Target, a stress-response A/B barrel domain-containing protein: MAEEIKGIFIHHVYFWLAEPKNADHKQALIDGLKKLSSVSTIQRYHIGVPANTKRDVIDSSYSVSWILIFNNAADQDSYQVDPIHLQFVDECKHLWKRVQVYDSVDI

Starting binder, a nanobody (VHH): EVQLVESGGGLVQPGRSLTLSCAASGFTVSRLIMGWYRQAPGKQRELVAAIRRGATSYADSVKGRFTISRDNAKNSIYLQMNSLRPEDTALYYCAALEFGGIVLTYWGQGTQVTVSS

Modelled complex:
């Protein structure tokens, strides 16, 4: 039986690499995200790649997904200003050409 | 057009205080991550302090001495620098970071702070 996840703030990030076929760049982004995962306000996270699923509604064009769960919006704000996060962006932003973010809260 | 204008730098003796100001135009400071960075001669630019909504962060070297703040009515941010030390000598930059710099980073021209006897 599934349990509803409540009392959270979800930060969904999808990255499109500037050089999608460059395995070193993909690994560098993943390594940067692993370091980024140490920010103390993060409750749970997932680093992913497109699943091998095929339907018209599935957008599998991104290179890497980054999903974060926080307790609330204030914790996400704290993550945004965390020196680890700001350093991640400074070091890694040259790796991507596009980013898409979706933020969501409980109904 | 986005503009960031720093002011308040100068020459001060060790142990004294300064307040830096950054006036923003072309966007609303409350909607972005705003930060202060500094660069000493021959060194890399480093984060000093950042603010987003009610959250703040500081470099370890300035914690307890520096305070970042925001005035939404004046569309400005400030850096209160207390107990200044010679190693705080640097060109201080105001920055605006859309999505933490993922999309855009805007920089001011910088204001010089020099701490010496």
């Amino acid at each position: 039986m599934a349990e509803e996840i409540k009392g959270i703030f979800i930060h969904h990030v999808y990255f499109w690499l500037a050089e999608p076929k460059n395995a070193d760049h993909k690994q560098a982004l993943i390594d940067g995200l692993k370091k980024l995962s140490s920010v103390s306000t993060i409750q749970r996270y997932h680093i992913g790649v497109p699943a091998n699923t095929k339907r018209d509604v599935i957008d599998s064009s991104y290179s890497v997904s980054w999903i974060l769960i926080f307790n609330n919006a204030a914790d996400q704000d704290s993550y945004q200003v965390d020196p680890i996060h700001l350093q991640f962006v400074d070091e890694c932003k040259h790796l991507w050409k596009r980013v898409q973010v979706y933020d969501s809260v409980d109904i | 057009e986005v503009q960031l204008v720093e002011s308040g730098g100068g020459l001060v003796q060790p142990g004294r205080s300064l307040t830096l100001s950054c006036a923003a135009s072309g966007f609303t400071v409350s909607r972005l991550i705003m930060g202060w960075y500094r660069q000493a001669p021959g060194k890399q630019r480093e984060l000093v302090a950042a603010i987003r909504r009610g959250a703040t962060s500081y470099a370890d070297s300035v914690k307890g001495r520096f305070t970042i703040s925001r005035d939404n009515a004046k569309n400005s941010i400030y850096l209160q620098m207390n107990s200044l030390r010679p190693e705080d000598t640097a060109l201080y930059y105001c920055a605006a970071l859309e999505f933490g710099g993922i999309v855009l980073t805007y920089w001011g021209q910088g204001t010089q702070v020099t701490v010496s006897s």

The site centers on a helical stretch of the target, where acidic D77 and polar Q80 lie beside the nonpolar V81, P83, L86 and V89. In the starting complex, the binder's CDR2 covers target D77 to P83, with help from I33 in CDR1 and L47 in the framework. CDR3 reaches target V89, the loop residue W96 and the strand residue V99. Numbering is sequential along each chain and follows no antibody scheme.

All structures and effects here come from computed predictions, not measurements. Each mutant is built on and compared with the working design, the best sequence up to that point.

## Mutant 1: I33T+R52Y+S57I

Binder I33 rests against target Q80. In CDR2, R52 contacts target Q80 and forms a salt bridge with D77, while S57 lies against target V81 and P83 and hydrogen-bonds to the V81 backbone. Computed binding is essentially unchanged, and the mutations are not kept.

Y52 and I57 hold the same neighbors without the salt bridge or hydrogen bond, and T33 only grazes the target. Binder F99 gains contact with target F15, F88 and V89, while binder A55 leaves target S78. New nonpolar packing may offset the losses.

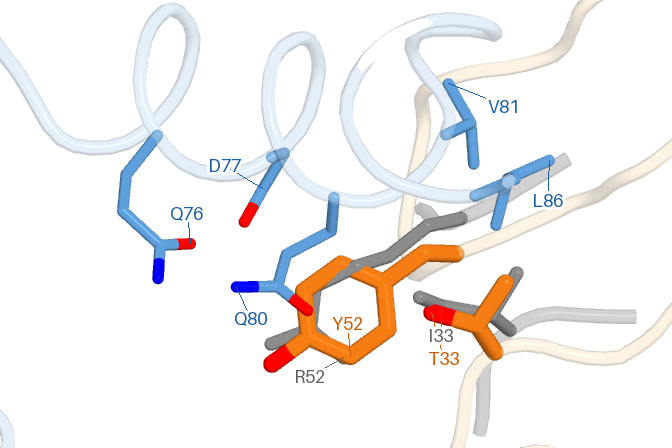
R52Y and I33T near target D77, Q80, V81 and L86, with old side chains gray, new ones orange and target residues blue. In every panel, a dashed line is a polar contact in that particular model; the text counts only contacts that most of the models share.

## Mutant 2: A50T

The methyl group of A50, in CDR2, sits against target V81. With threonine here, computed binding goes down sharply. The complex can no longer be placed reliably, so new contacts are unknown, but a branched side chain probably lacks room against V81.

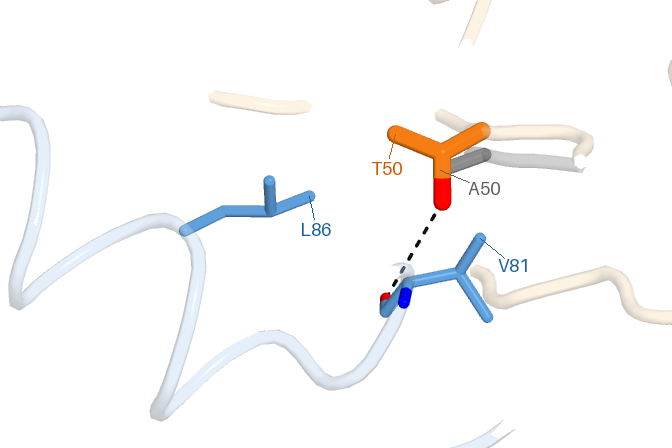
A50T beside target V81 and L86.

## Mutant 3: T56M

T56 in CDR2 only brushes target V81. The mutation is computed to be neutral, and threonine stays. Methionine makes the same marginal contact, which suggests that this side chain points mostly away from the target.

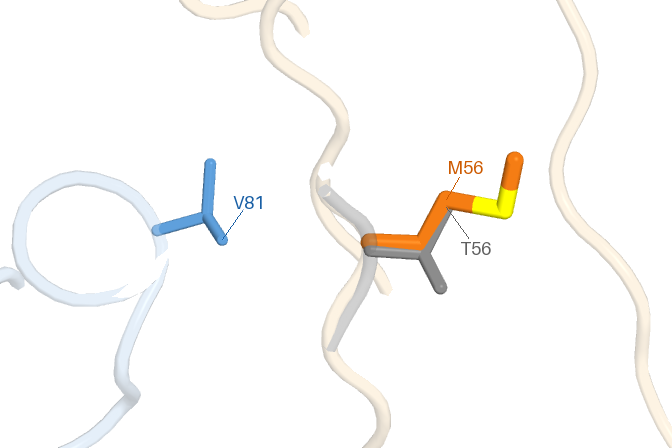
T56M with target V81.

## Mutant 4: A50L

Leucine puts a larger, purely nonpolar group where binder A50 meets target V81. The mutant is a much poorer predicted binder, with no dependable binding geometry. Since polar threonine and nonpolar leucine fare alike, size is a likelier cause than polarity.

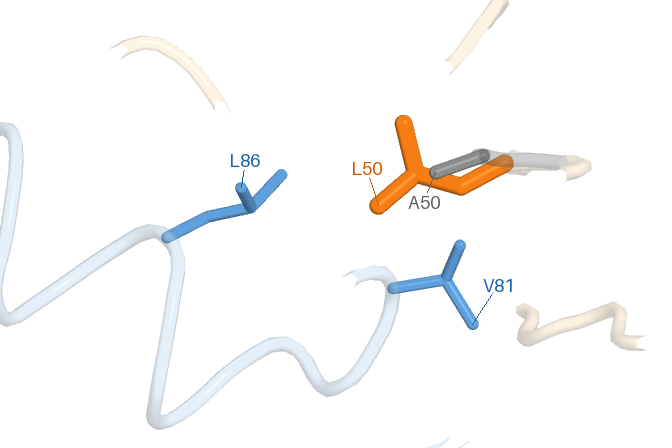
A50L beside target V81 and L86.

## Mutant 5: I51M+R53Y+S57L

All three positions lie in CDR2. I51 hardly reaches target V81, R53 forms a salt bridge with target D77, and S57 bonds to the target V81 backbone. The combination is computed to be strongly unfavorable.

The model settles on no clear complex. Tyrosine cannot supply the charge of R53, nor leucine the hydroxyl of S57, and either loss could matter, although their effects are not separated here.

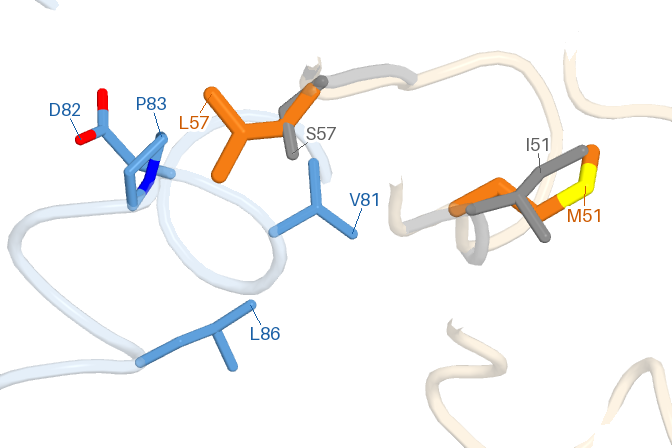
S57L and I51M, laid onto the earlier design's pose, near target V81, D82, P83 and L86.

## Mutant 6: A50T+R53K+I102M

Binder A50 touches target V81, R53 pairs with target D77, and I102 in CDR3 lies among target V89, W96 and V99. Computed binding falls steeply, and the binder's placement becomes uncertain. A50T alone has a similar effect and could account for the drop, so little can be concluded about the two conservative mutations.

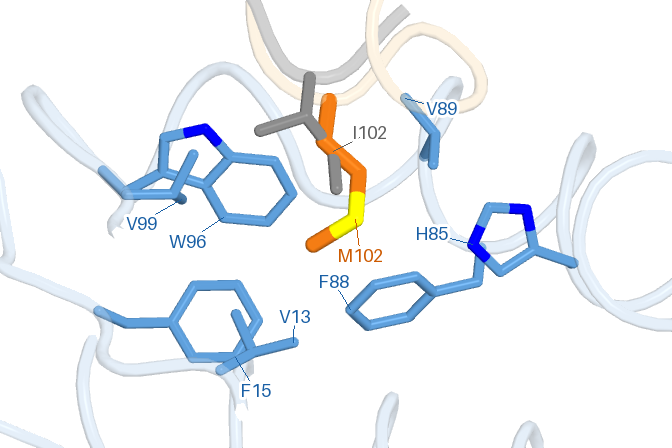
I102M among target F15, F88, V89, W96 and V99.

## Mutant 7: Y58K

Y58, at the end of CDR2, makes glancing contact with target P83. The mutant is neither a better nor a poorer predicted binder and is set aside. Lysine skims P83 as tyrosine does, consistent with a peripheral position where neither ring nor charge adds much.

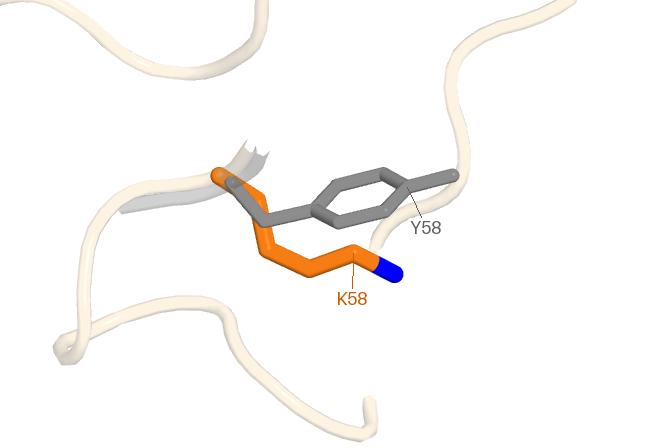
Y58K, with no target residue near enough to be drawn.

## Mutant 8: A50V+S57V+F99Y

Binder A50 and S57 both engage target V81, whereas F99 in CDR3 has no consistent target partner in the working design. Computed binding goes down. No trustworthy arrangement emerges, but the valines are plausible causes: one adds bulk at position 50, and the other removes the hydroxyl at 57.

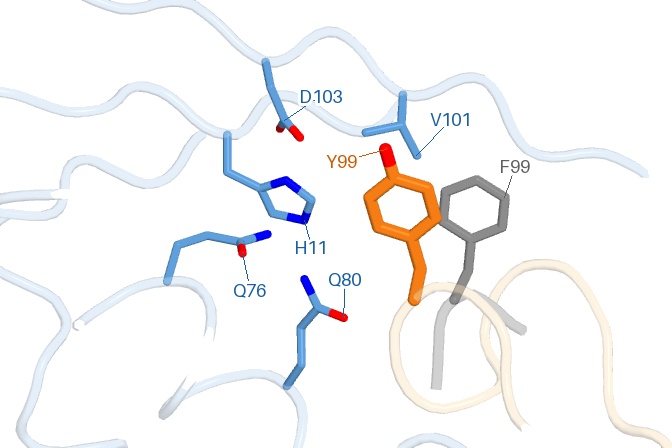
F99Y near target H11, Q76, Q80, V101 and D103.

## Mutant 9: S57V

This mutation isolates binder S57, which touches target P83 and hydrogen-bonds to the backbone of target V81. Valine is computed to be highly unfavorable, leaving the complex poorly defined.

Loss of the hydrogen bond is a reasonable explanation. However, mutant 1 tolerates isoleucine here, and mutant 8 suffers less with the same valine, so the cost appears to depend on the accompanying mutations.

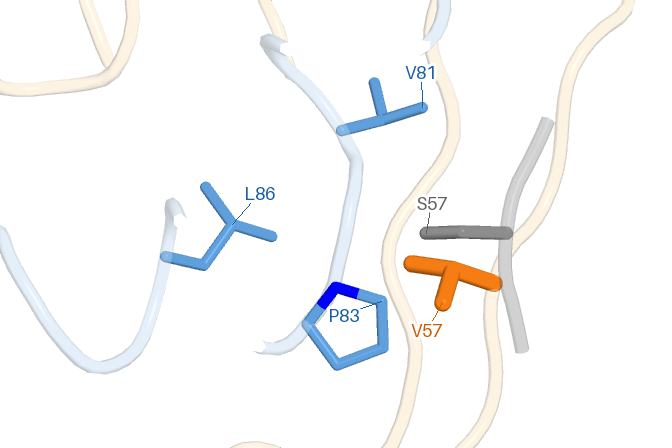
S57V beside target V81, P83 and L86.

## Mutant 10: T56I+G100P+G101E

Binder T56 lies at the fringe of target V81. In CDR3, G100 lightly touches target L86 and V89, and G101 does the same with target V89 and K93. Computed binding goes up, and this mutant becomes the working design.

E101 forms a backbone-to-backbone hydrogen bond with target V99. I56 and P100 make only faint contacts, and binder R52 loses its packing against target D77 while keeping the salt bridge. Fastening CDR3 to the target strand may explain the gain, though no single mutation can be credited.

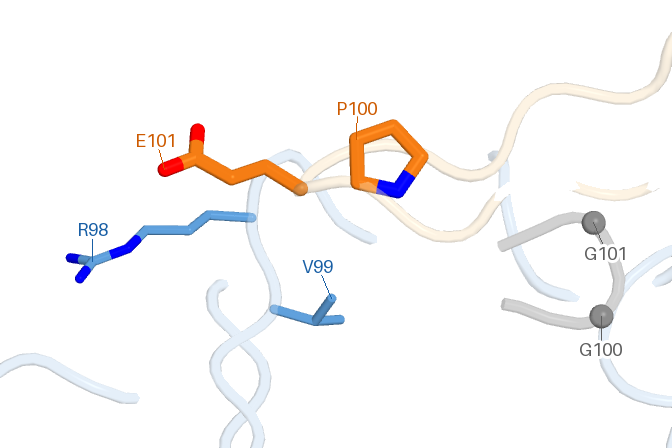
G101E and G100P near target R98 and V99, with the old binder laid onto the new pose.

## Mutant 11: I33Q+E101F+T105W

Binder I33 now contacts target Q80 and L86. In CDR3, E101 bonds to the target V99 backbone and T105 to target K93. The result is a far poorer predicted binder whose position on the target is unresolved. Glutamine makes a nonpolar contact polar, and two bulky aromatics replace polar loop residues, so any of the three could be responsible.

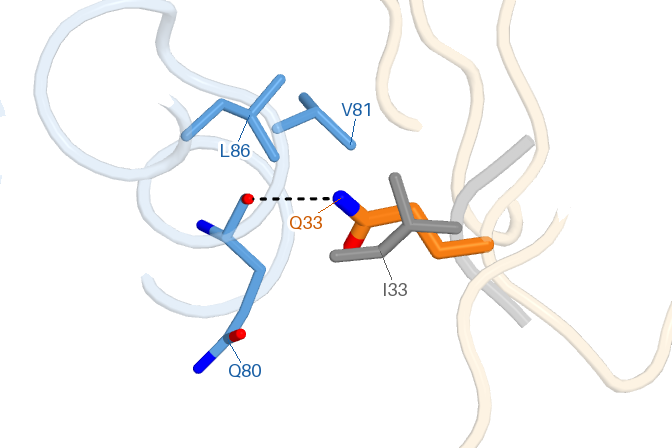
I33Q near target Q80, V81 and L86.

## Mutant 12: R52F

R52 in CDR2 makes a salt bridge with target D77 and leans on Q80. Phenylalanine is computed to be favorable and is carried forward.

The ring lies against both D77 and Q80. A flat, rigid side chain may cover this helical surface better than a flexible arginine, and the charge may be dispensable because binder R53 can still pair with D77.

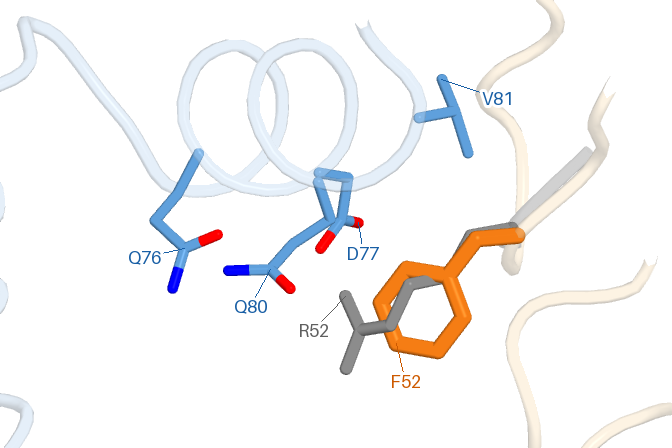
R52F near target Q76, D77, Q80 and V81.

## Mutant 13: S57D+I102L+T105Q

Binder S57 bonds to the target V81 backbone, I102 now just reaches target K97, and T105 hydrogen-bonds to target K93. Together the mutations send computed binding down by a wide margin.

D57 contacts target V81 and P83 but loses the hydrogen bond and brings its negative charge close to target D82. L102 has no persistent contact, while Q105 keeps the bond to K93 and packs against it. The aspartate is the likeliest cause, although it is not tested alone.

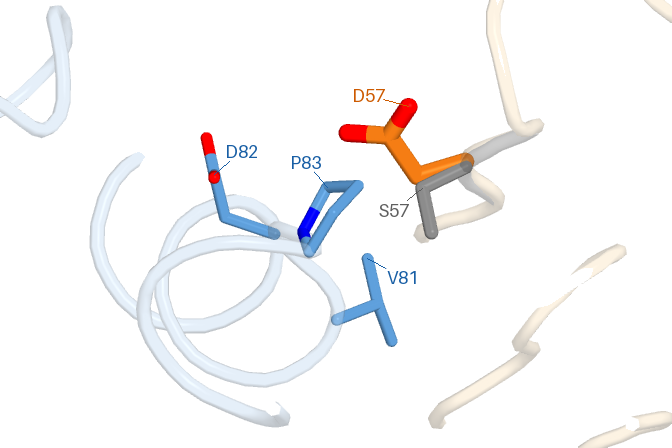
S57D beside target V81, D82 and P83.

## Mutant 14: I33V

I33 in CDR1 sits against target Q80. Shortening it to valine leaves computed binding about level, and isoleucine is retained. V33 still meets Q80, so the extra carbon seems to contribute little.

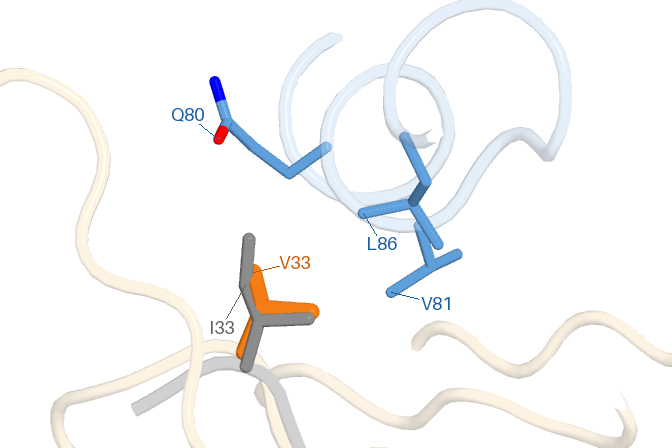
I33V near target Q80, V81 and L86.

## Mutant 15: F99Y

In the working design, F99 of CDR3 rests on target V89. Adding a hydroxyl makes no clear difference to computed binding, and phenylalanine stays. Y99 has only loose contact with target Q80, H85 and V89. The contacts do not explain why the looser fit carries no evident cost.

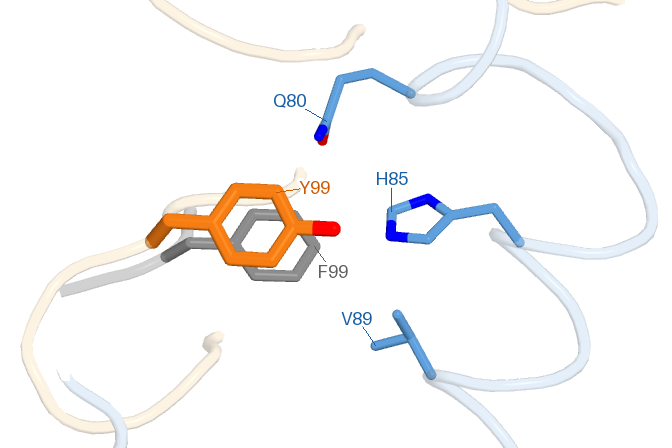
F99Y near target Q80, H85 and V89.

## Mutant 16: F52S

The ring of binder F52 covers target D77 and Q80. Serine gives a poorer predicted binder and is not adopted.

S52 scarcely reaches target D77 and V81, and neighboring binder R53 loses both its packing and its salt bridge with D77. A large residue at 52 may therefore help position R53 as well as make its own contacts.

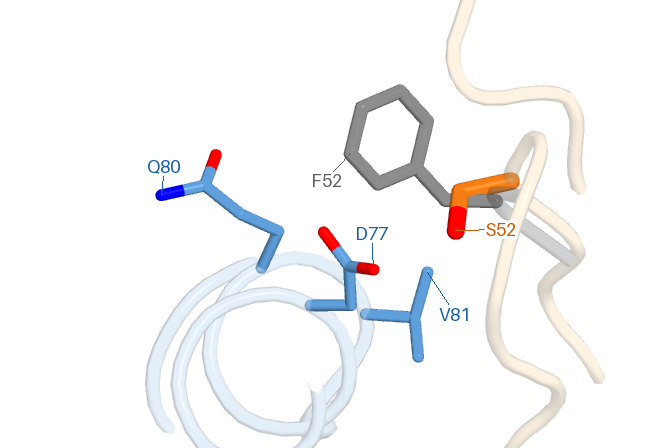
F52S near target D77, Q80 and V81.

## Mutant 17: P100G

P100 in CDR3 is in slight contact with target V99, and this mutation restores the starting glycine. Computed binding rises, and the mutation is kept.

G100 is just as marginal a contact, but binder F99 now also packs against target H85. A more flexible backbone may let that ring settle onto the helix. Proline is thus unnecessary in this setting, despite arriving in a favorable combination.

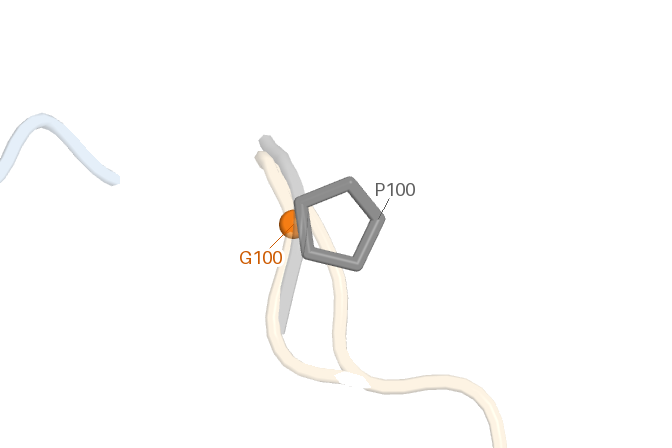
P100G, with no target residue close enough to be shown.

## The resulting design

Mutant 17 is the best design overall. It differs from the start by R52F+T56I+G101E and is a far better predicted binder.

Final sequence: EVQLVESGGGLVQPGRSLTLSCAASGFTVSRLIMGWYRQAPGKQRELVAAIFRGAISYADSVKGRFTISRDNAKNSIYLQMNSLRPEDTALYYCAALEFGEIVLTYWGQGTQVTVSS

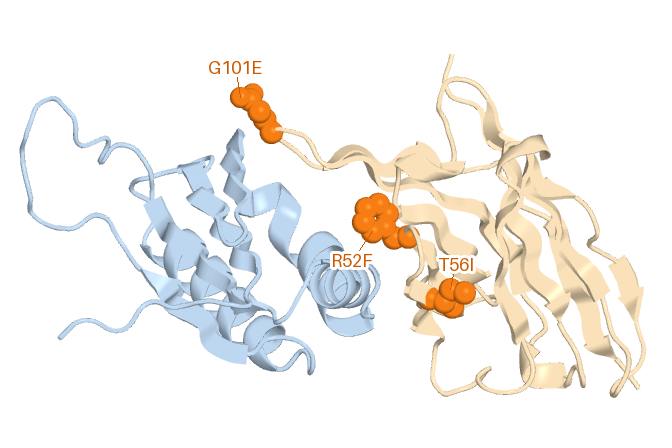
The whole final complex, with the target pale blue, the binder pale orange and side chains that differ from the start as orange spheres.

The final interface is modelled with confidence. Around target D77 and Q80, the predictions favor a phenylalanine at binder position 52 next to R53, which supplies the salt bridge, while A55 also touches D77. Against target V81 they favor small residues: alanine at 50, and a serine at 57 that can bond to the backbone. Aliphatic side chains complete this patch, with binder L47 on target P83 and L86, and either isoleucine or valine at 33 on target Q80.

CDR3 carries the rest of the interface. The favored loop places F99 on target H85 and V89, with tyrosine tolerated, followed by a flexible G100. Binder E101 pairs with the target V99 backbone and forms a salt bridge with target R98. Binder I102 meets target K97, V103 lies on target V89 and K93, and T105 hydrogen-bonds to that same lysine.

Binder positions 56 and 58 are peripheral and appear tolerant. The predictions disfavor added bulk at 50, serine at 52, proline at 100 and valine at 57. On the weaker evidence of combined mutations, they also argue against removing the positive charge at 53 or placing an acidic residue near target D82.